The target is the ribonuclease P protein component.

Target sequence: MTKERFVTQNCKPSAANPDYSFPKQFRLLRSGDFRRVYRDGMRVSGPLFLAFCCRRAEDGPPRAGITVPRSLGKAVIRNRIKRRMREAIRHEIRALAPGWDVVFNPRAAVLTAPFERLRREVRRVFERCNASSSES

Starting binder sequence: QNYGGYSEELIKETTQDIYDFVRERGVNVSKKVTDSYFRMFLKYGVTLKTAIDFSKDILLGDQ

All structures and outcomes here come from computational predictions assessed at the binding interface, not from measurements.

Problem: In the starting binder, our first parent, S36 on helix 2 rests against target P69 and hydrogen-bonds to target S71. What does the substitution S36G do?

Solution: It is predicted to be advantageous, and the mutant becomes the parent. Glycine only grazes P69 and S71, so the contacts do not explain the gain. Removing the side chain may let the helix settle more comfortably against the target.

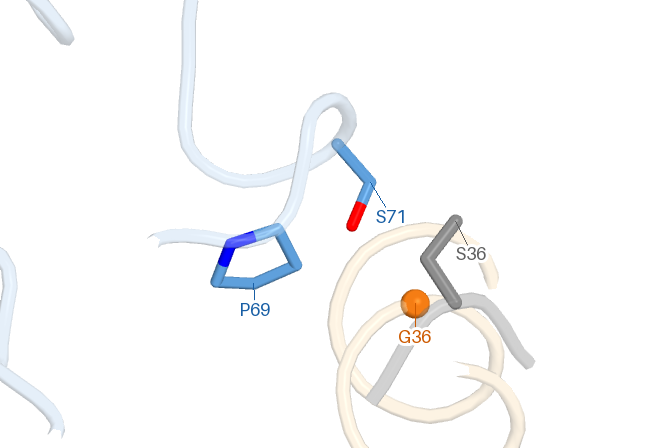
S36G beside target P69 and S71, with the old side chain in gray, the new residue in orange and target residues in blue. In every panel, a dashed line is a polar contact in that particular model; a bond that most other predictions lack is treated as absent in the text.

Problem: Binder Y44, on helix 2, packs against target F34, R35, Y38 and T67. What happens when Y44F removes its hydroxyl?

Solution: The substitution is predicted to be tolerated, and the parent stays as it is. Phenylalanine reaches the same target residues, which suggests that the ring does the work and the hydroxyl adds little.

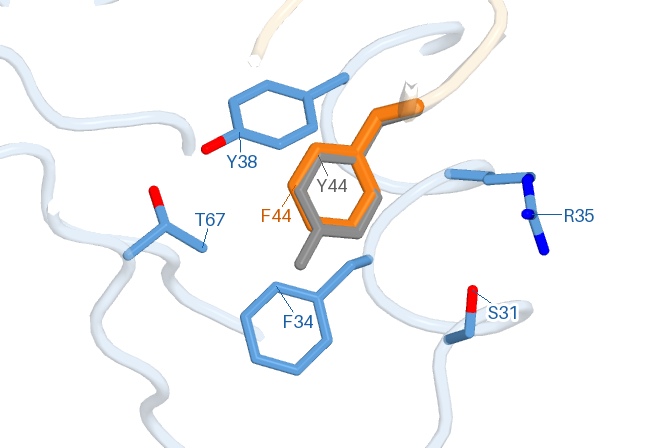
Y44F among target S31, F34, R35, Y38 and T67.

Problem: On binder helix 3, I58 lies against target L50, N105 and R107 and makes a backbone hydrogen bond to R107. How does I58P fare?

Solution: The modelled interaction gets far weaker, and the mutant is set aside. It cannot be placed reliably on the target. Proline lacks the amide hydrogen that a helix needs, so it probably distorts this segment as well as giving up the isoleucine's packing.

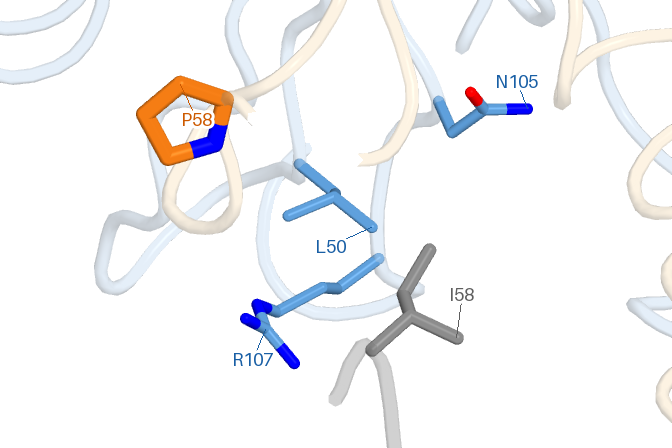
I58P laid onto the parent's pose, with target L50, N105 and R107.

Problem: Binder K32, on helix 2, touches target S71 and hydrogen-bonds to it through the backbone. What follows from K32L?

Solution: This is expected to reduce affinity greatly, so lysine stays. Leucine keeps both interactions with S71, but the binder shifts on the target. The local contacts do not account for the loss; perhaps a branched, nonpolar side chain suits this polar spot less well than flexible lysine.

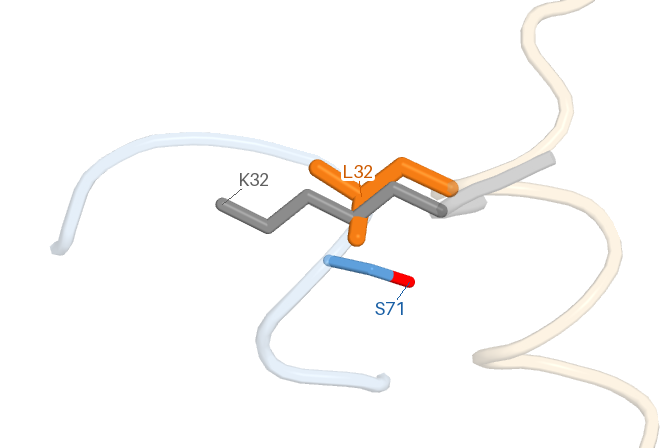
K32L next to target S71.

Problem: K49, on binder helix 3, has no lasting contact with the target. Does reversing its charge with K49E matter?

Solution: It is predicted to be damaging and is not kept. Glutamate makes no lasting contact either, so any explanation is indirect. The reversal might upset the balance of charges within the binder.

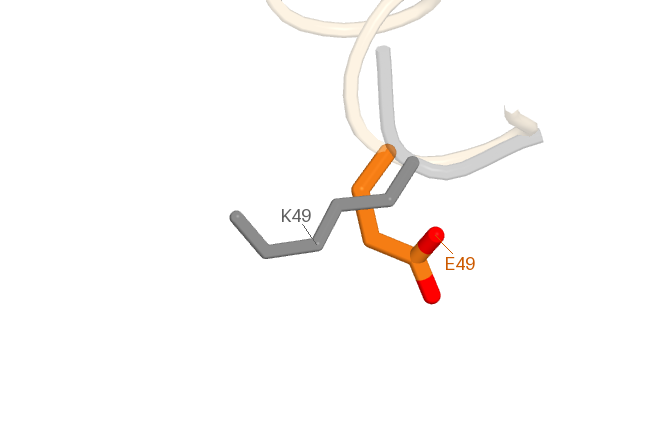
K49E, with no target residue near enough to be drawn.

Problem: Binder D53, on helix 3, forms a salt bridge with target R43. What comes of lengthening the acid with D53E?

Solution: The modelled interaction is about as strong as before, and the parent is retained. Glutamate only brushes R43, so this particular salt bridge seems to contribute little.

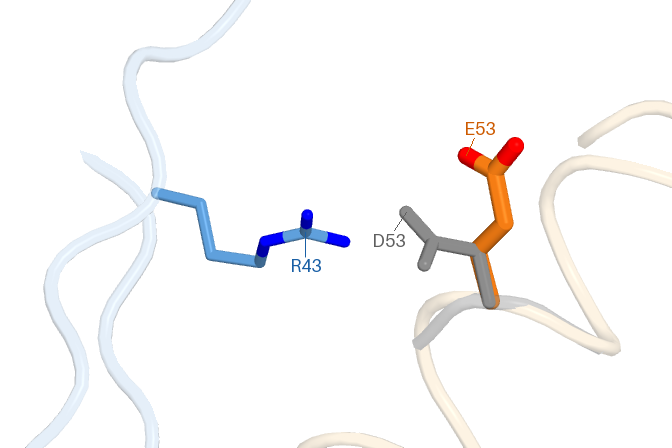
D53E beside target R43.

Problem: On binder helix 2, Y37 lies against target P69 and L72 and hydrogen-bonds to the backbone of target P106. What is the effect of Y37L?

Solution: A large reduction in affinity is expected, and the substitution is dropped. No dependable bound arrangement emerges. Leucine is hydrophobic, but it probably lacks the reach and broad face that an aromatic ring offers this part of the target.

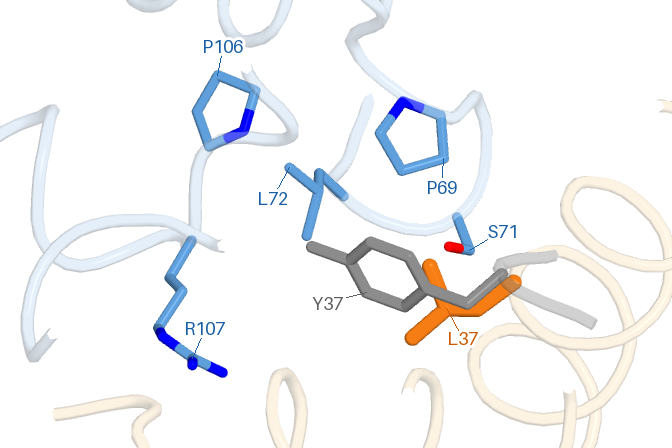
Y37L with target P69, S71, L72, P106 and R107.

Problem: The ring of binder Y44 sits against target F34, R35, Y38 and T67. How does the interface respond to Y44K?

Solution: The substitution is predicted to be severely damaging, so the parent stands. The mutant's position on the target is uncertain. Losing the ring while bringing a positive charge near R35 is a plausible cause.

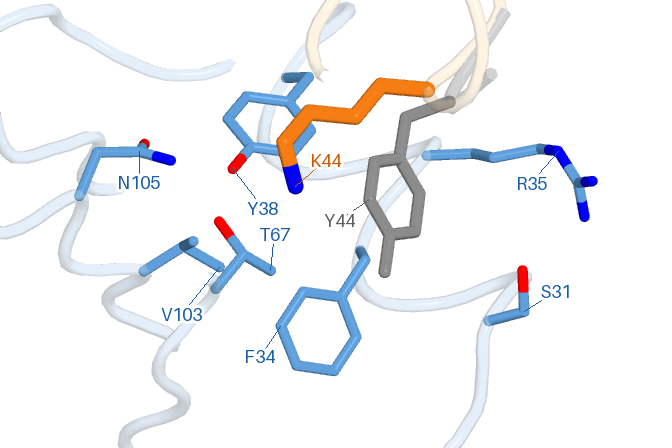
Y44K laid onto the parent's pose, with target residues including F34, R35, Y38 and T67.

Problem: D62, near the end of binder helix 3, makes only glancing contact with target R107. What happens with D62M?

Solution: The modelled interaction gets stronger, and this mutant, which also carries S36G, is the new parent. Methionine packs against R107. Arginine has a hydrocarbon stretch as well as a charge, and a flexible nonpolar side chain may use that surface better than a short acid that hardly reaches it.

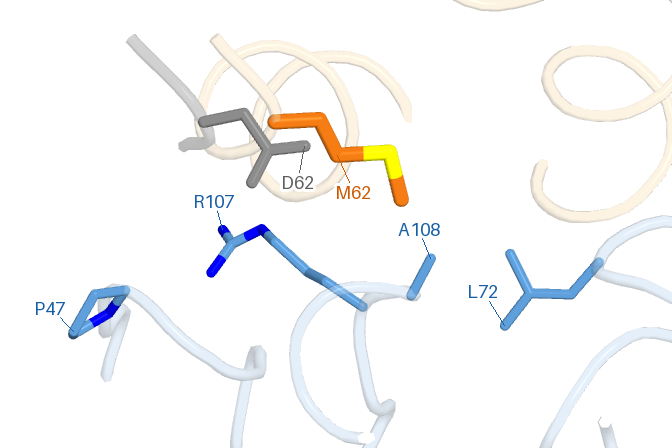
D62M with target P47, L72, R107 and A108.

Problem: Next door on helix 3, binder G61 lightly touches target P47 and R107. What does an acid do here, in G61D?

Solution: It is expected to reduce affinity sharply, and glycine is kept. Aspartate hydrogen-bonds to target S45, packs against R107 and forms a salt bridge with it, none of which explains a loss. The cost of fitting a charged group into a tight space and stripping away its water may outweigh the new bonds.

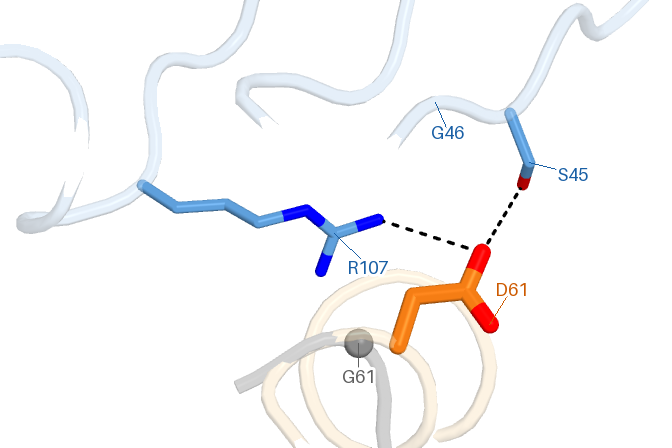
G61D near target S45, G46 and R107.

Problem: Binder K43, on helix 2, just reaches target R35. Does K43R make a difference?

Solution: Predicted affinity is essentially unchanged, and so is the parent. The arginine makes a backbone hydrogen bond to R35, apparently worth little. Both side chains are long and positive, which may make them interchangeable here.

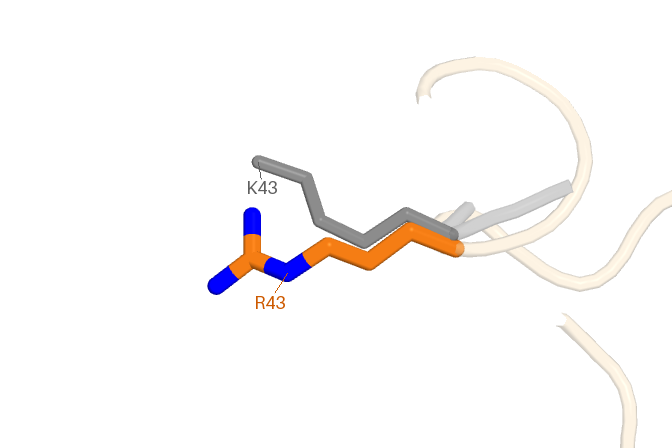
K43R, with no target residue within drawing range.

Problem: In the parent that now carries M62, binder D53 only skims target R43. How does D53E fare in this setting?

Solution: Again it is predicted to be tolerated, and it is not adopted. Glutamate also skims R43, consistent with a peripheral position where either acid serves.

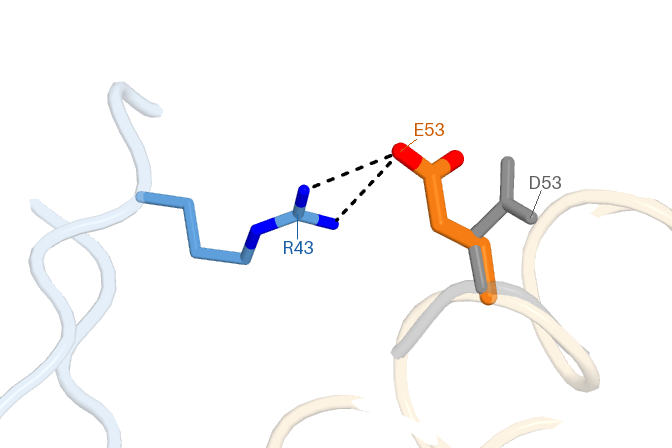
D53E in the M62 parent, beside target R43.

Problem: Binder Y37 still contacts target P69 and L72 and bonds to the backbone of target P106. What does the larger ring of Y37W bring?

Solution: The modelled interaction becomes much weaker, and tyrosine stays. The binder adopts a different pose, with tryptophan against target F26, P61, P62 and P98 and hydrogen-bonded to the backbone of target R94. The bulkier ring may be hard to accommodate at the original site in this parent.

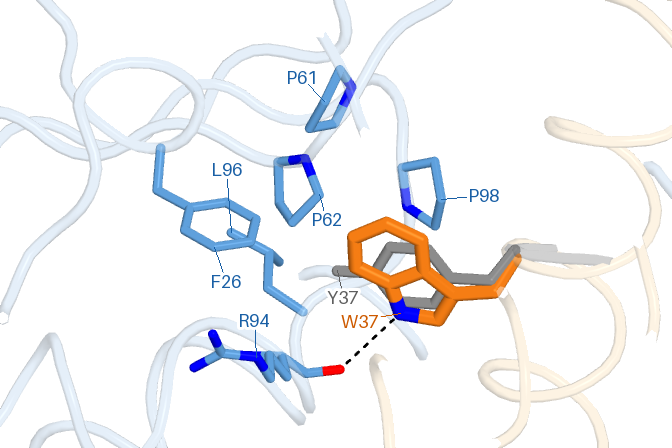
Y37W with the parent binder laid onto the mutant's pose, showing target F26, P61, P62, R94, L96 and P98.

Problem: Consider the same enlargement at binder Y44, whose target neighbours are F34, R35, Y38 and T67. What is the result of Y44W?

Solution: It is predicted to be highly damaging and is left behind. The prediction settles on no trustworthy placement for the mutant. Since phenylalanine is accepted here, the likely trouble is the size and shape of tryptophan's double ring.

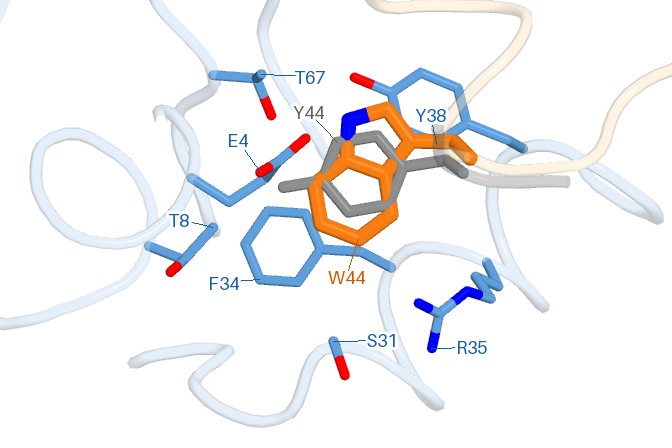
Y44W with target residues including S31, F34, R35, Y38 and T67.

Problem: F41, on binder helix 2, nestles against target Y38, F52 and N105. What happens when F41Y adds a hydroxyl?

Solution: The substitution is expected to enhance affinity, and it joins S36G and D62M in the parent. Tyrosine preserves the ring's packing and adds a hydrogen bond to N105. The gain probably comes from satisfying a polar partner at the edge of an aromatic patch without giving up the fit.

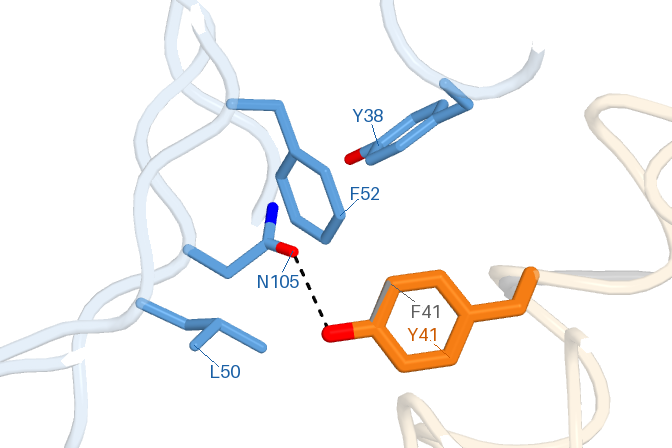
F41Y among target Y38, L50, F52 and N105.

Problem: With Y41 now in the binder, its Y37 retains the contacts with target P69, L72 and the P106 backbone. What does Y37W do in this parent?

Solution: This time it is predicted to be tolerated, though with no gain the parent keeps tyrosine. Tryptophan lies against target P69 and N105. Binder M40 trades target P69 for Y38, while binder Y44 loses target T67 and binder M62 loses target R107. Only F41Y separates this mutant from the earlier Y37W mutant, so Y41 may anchor the binder well enough for the interface to rearrange around the larger ring.

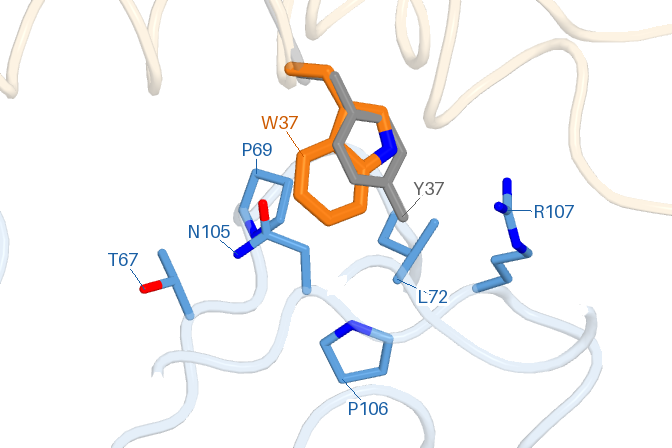
Y37W in the Y41 parent, with target T67, P69, L72, N105, P106 and R107.

Problem: Binder Y44 spans target F34, R35, Y38 and T67 in this parent too. How does an aliphatic side chain compare, in Y44L?

Solution: Affinity is expected to fall steeply, and the mutant is discarded. Leucine reaches only Y38, and binder Y41 loses its packing against target F52. Taken together, the substitutions at position 44 suggest that this surface needs a single flat aromatic ring.

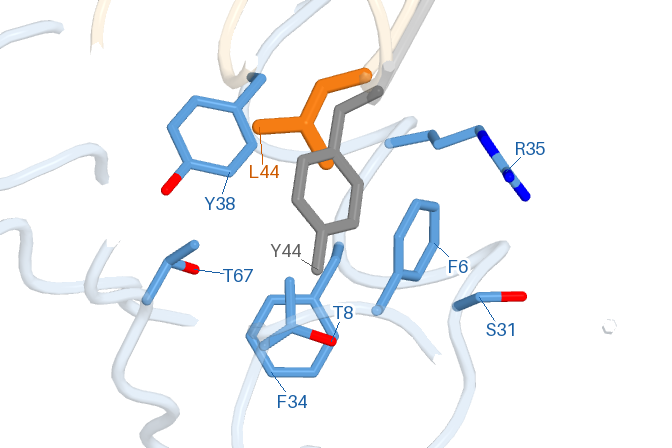
Y44L with target residues including F34, R35, Y38 and T67.

Problem: Binder Y37 bridges target P69, L72 and the backbone of P106. What is the effect of the branched side chain in Y37I?

Solution: A far weaker modelled interaction results, and the parent is unchanged. Isoleucine holds on to P69 alone. Binder K32 lets go of target S71, and binder I58 stops packing against target R107. New hydrogen bonds link the binder's V33 backbone to target S71 and binder Y44 to target T67, and binder M62 meets target L72, but these evidently do not compensate. Like leucine, isoleucine seems too short to stand in for a ring.

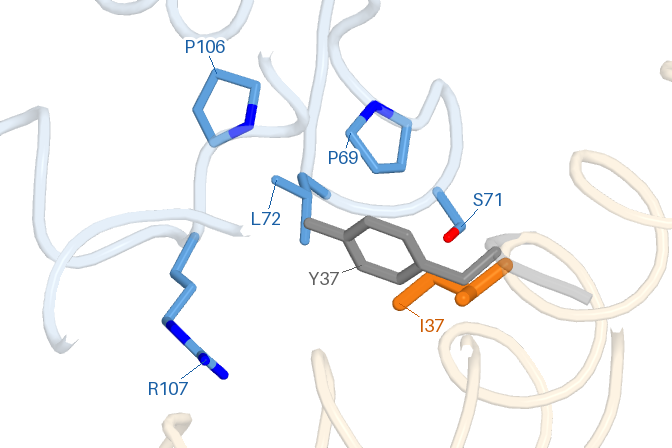
Y37I with target P69, S71, L72, P106 and R107.

The best design overall carries S36G, F41Y and D62M, and its modelled interaction is far stronger than that of the starting binder.

Final binder sequence: QNYGGYSEELIKETTQDIYDFVRERGVNVSKKVTDGYFRMYLKYGVTLKTAIDFSKDILLGMQ

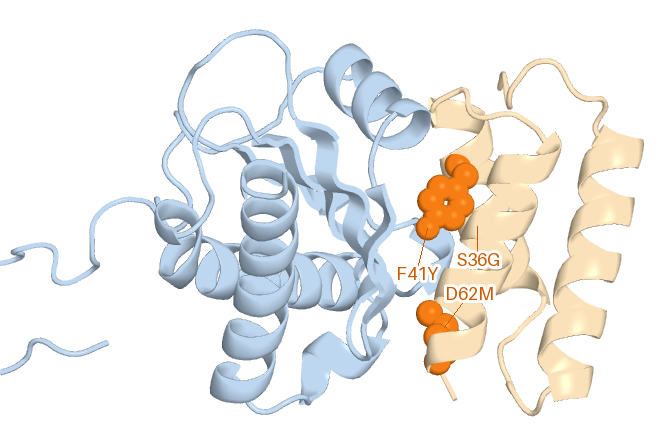
The whole final complex, with the target in pale blue, the binder in pale orange and the side chains that differ from the start as orange spheres.

What does this target want from a binder? The predictions favor a row of aromatic rings on binder helix 2. Position 37 is most dependable as tyrosine, reaching target P69, L72 and the P106 backbone; tryptophan is tolerated only alongside binder Y41. Position 41 prefers tyrosine to phenylalanine, combining packing against target Y38 and F52 with a hydrogen bond to target N105. Position 44 takes tyrosine or phenylalanine against target F34, R35, Y38 and T67. Nearby, glycine is favored over serine at 36, and lysine over leucine at 32.

On binder helix 3, the predictions favor keeping I58 against target L50, N105 and R107, with glycine at 61 and methionine at 62 lying along R107. Binder F54 rests on target R43 and F52, and binder D57 bonds to target R43, S45 and R107, although no mutant tests either. Binder position 53 accepts either acid, and position 43 on helix 2 accepts lysine or arginine.

The binder choices predicted to reduce affinity are leucine or isoleucine at 37, lysine, leucine or tryptophan at 44, leucine at 32, glutamate at 49, proline at 58 and aspartate at 61. Although the site is rich in arginine, neither added acid helps, and the predictions lean instead toward side chains whose shape fits the surface.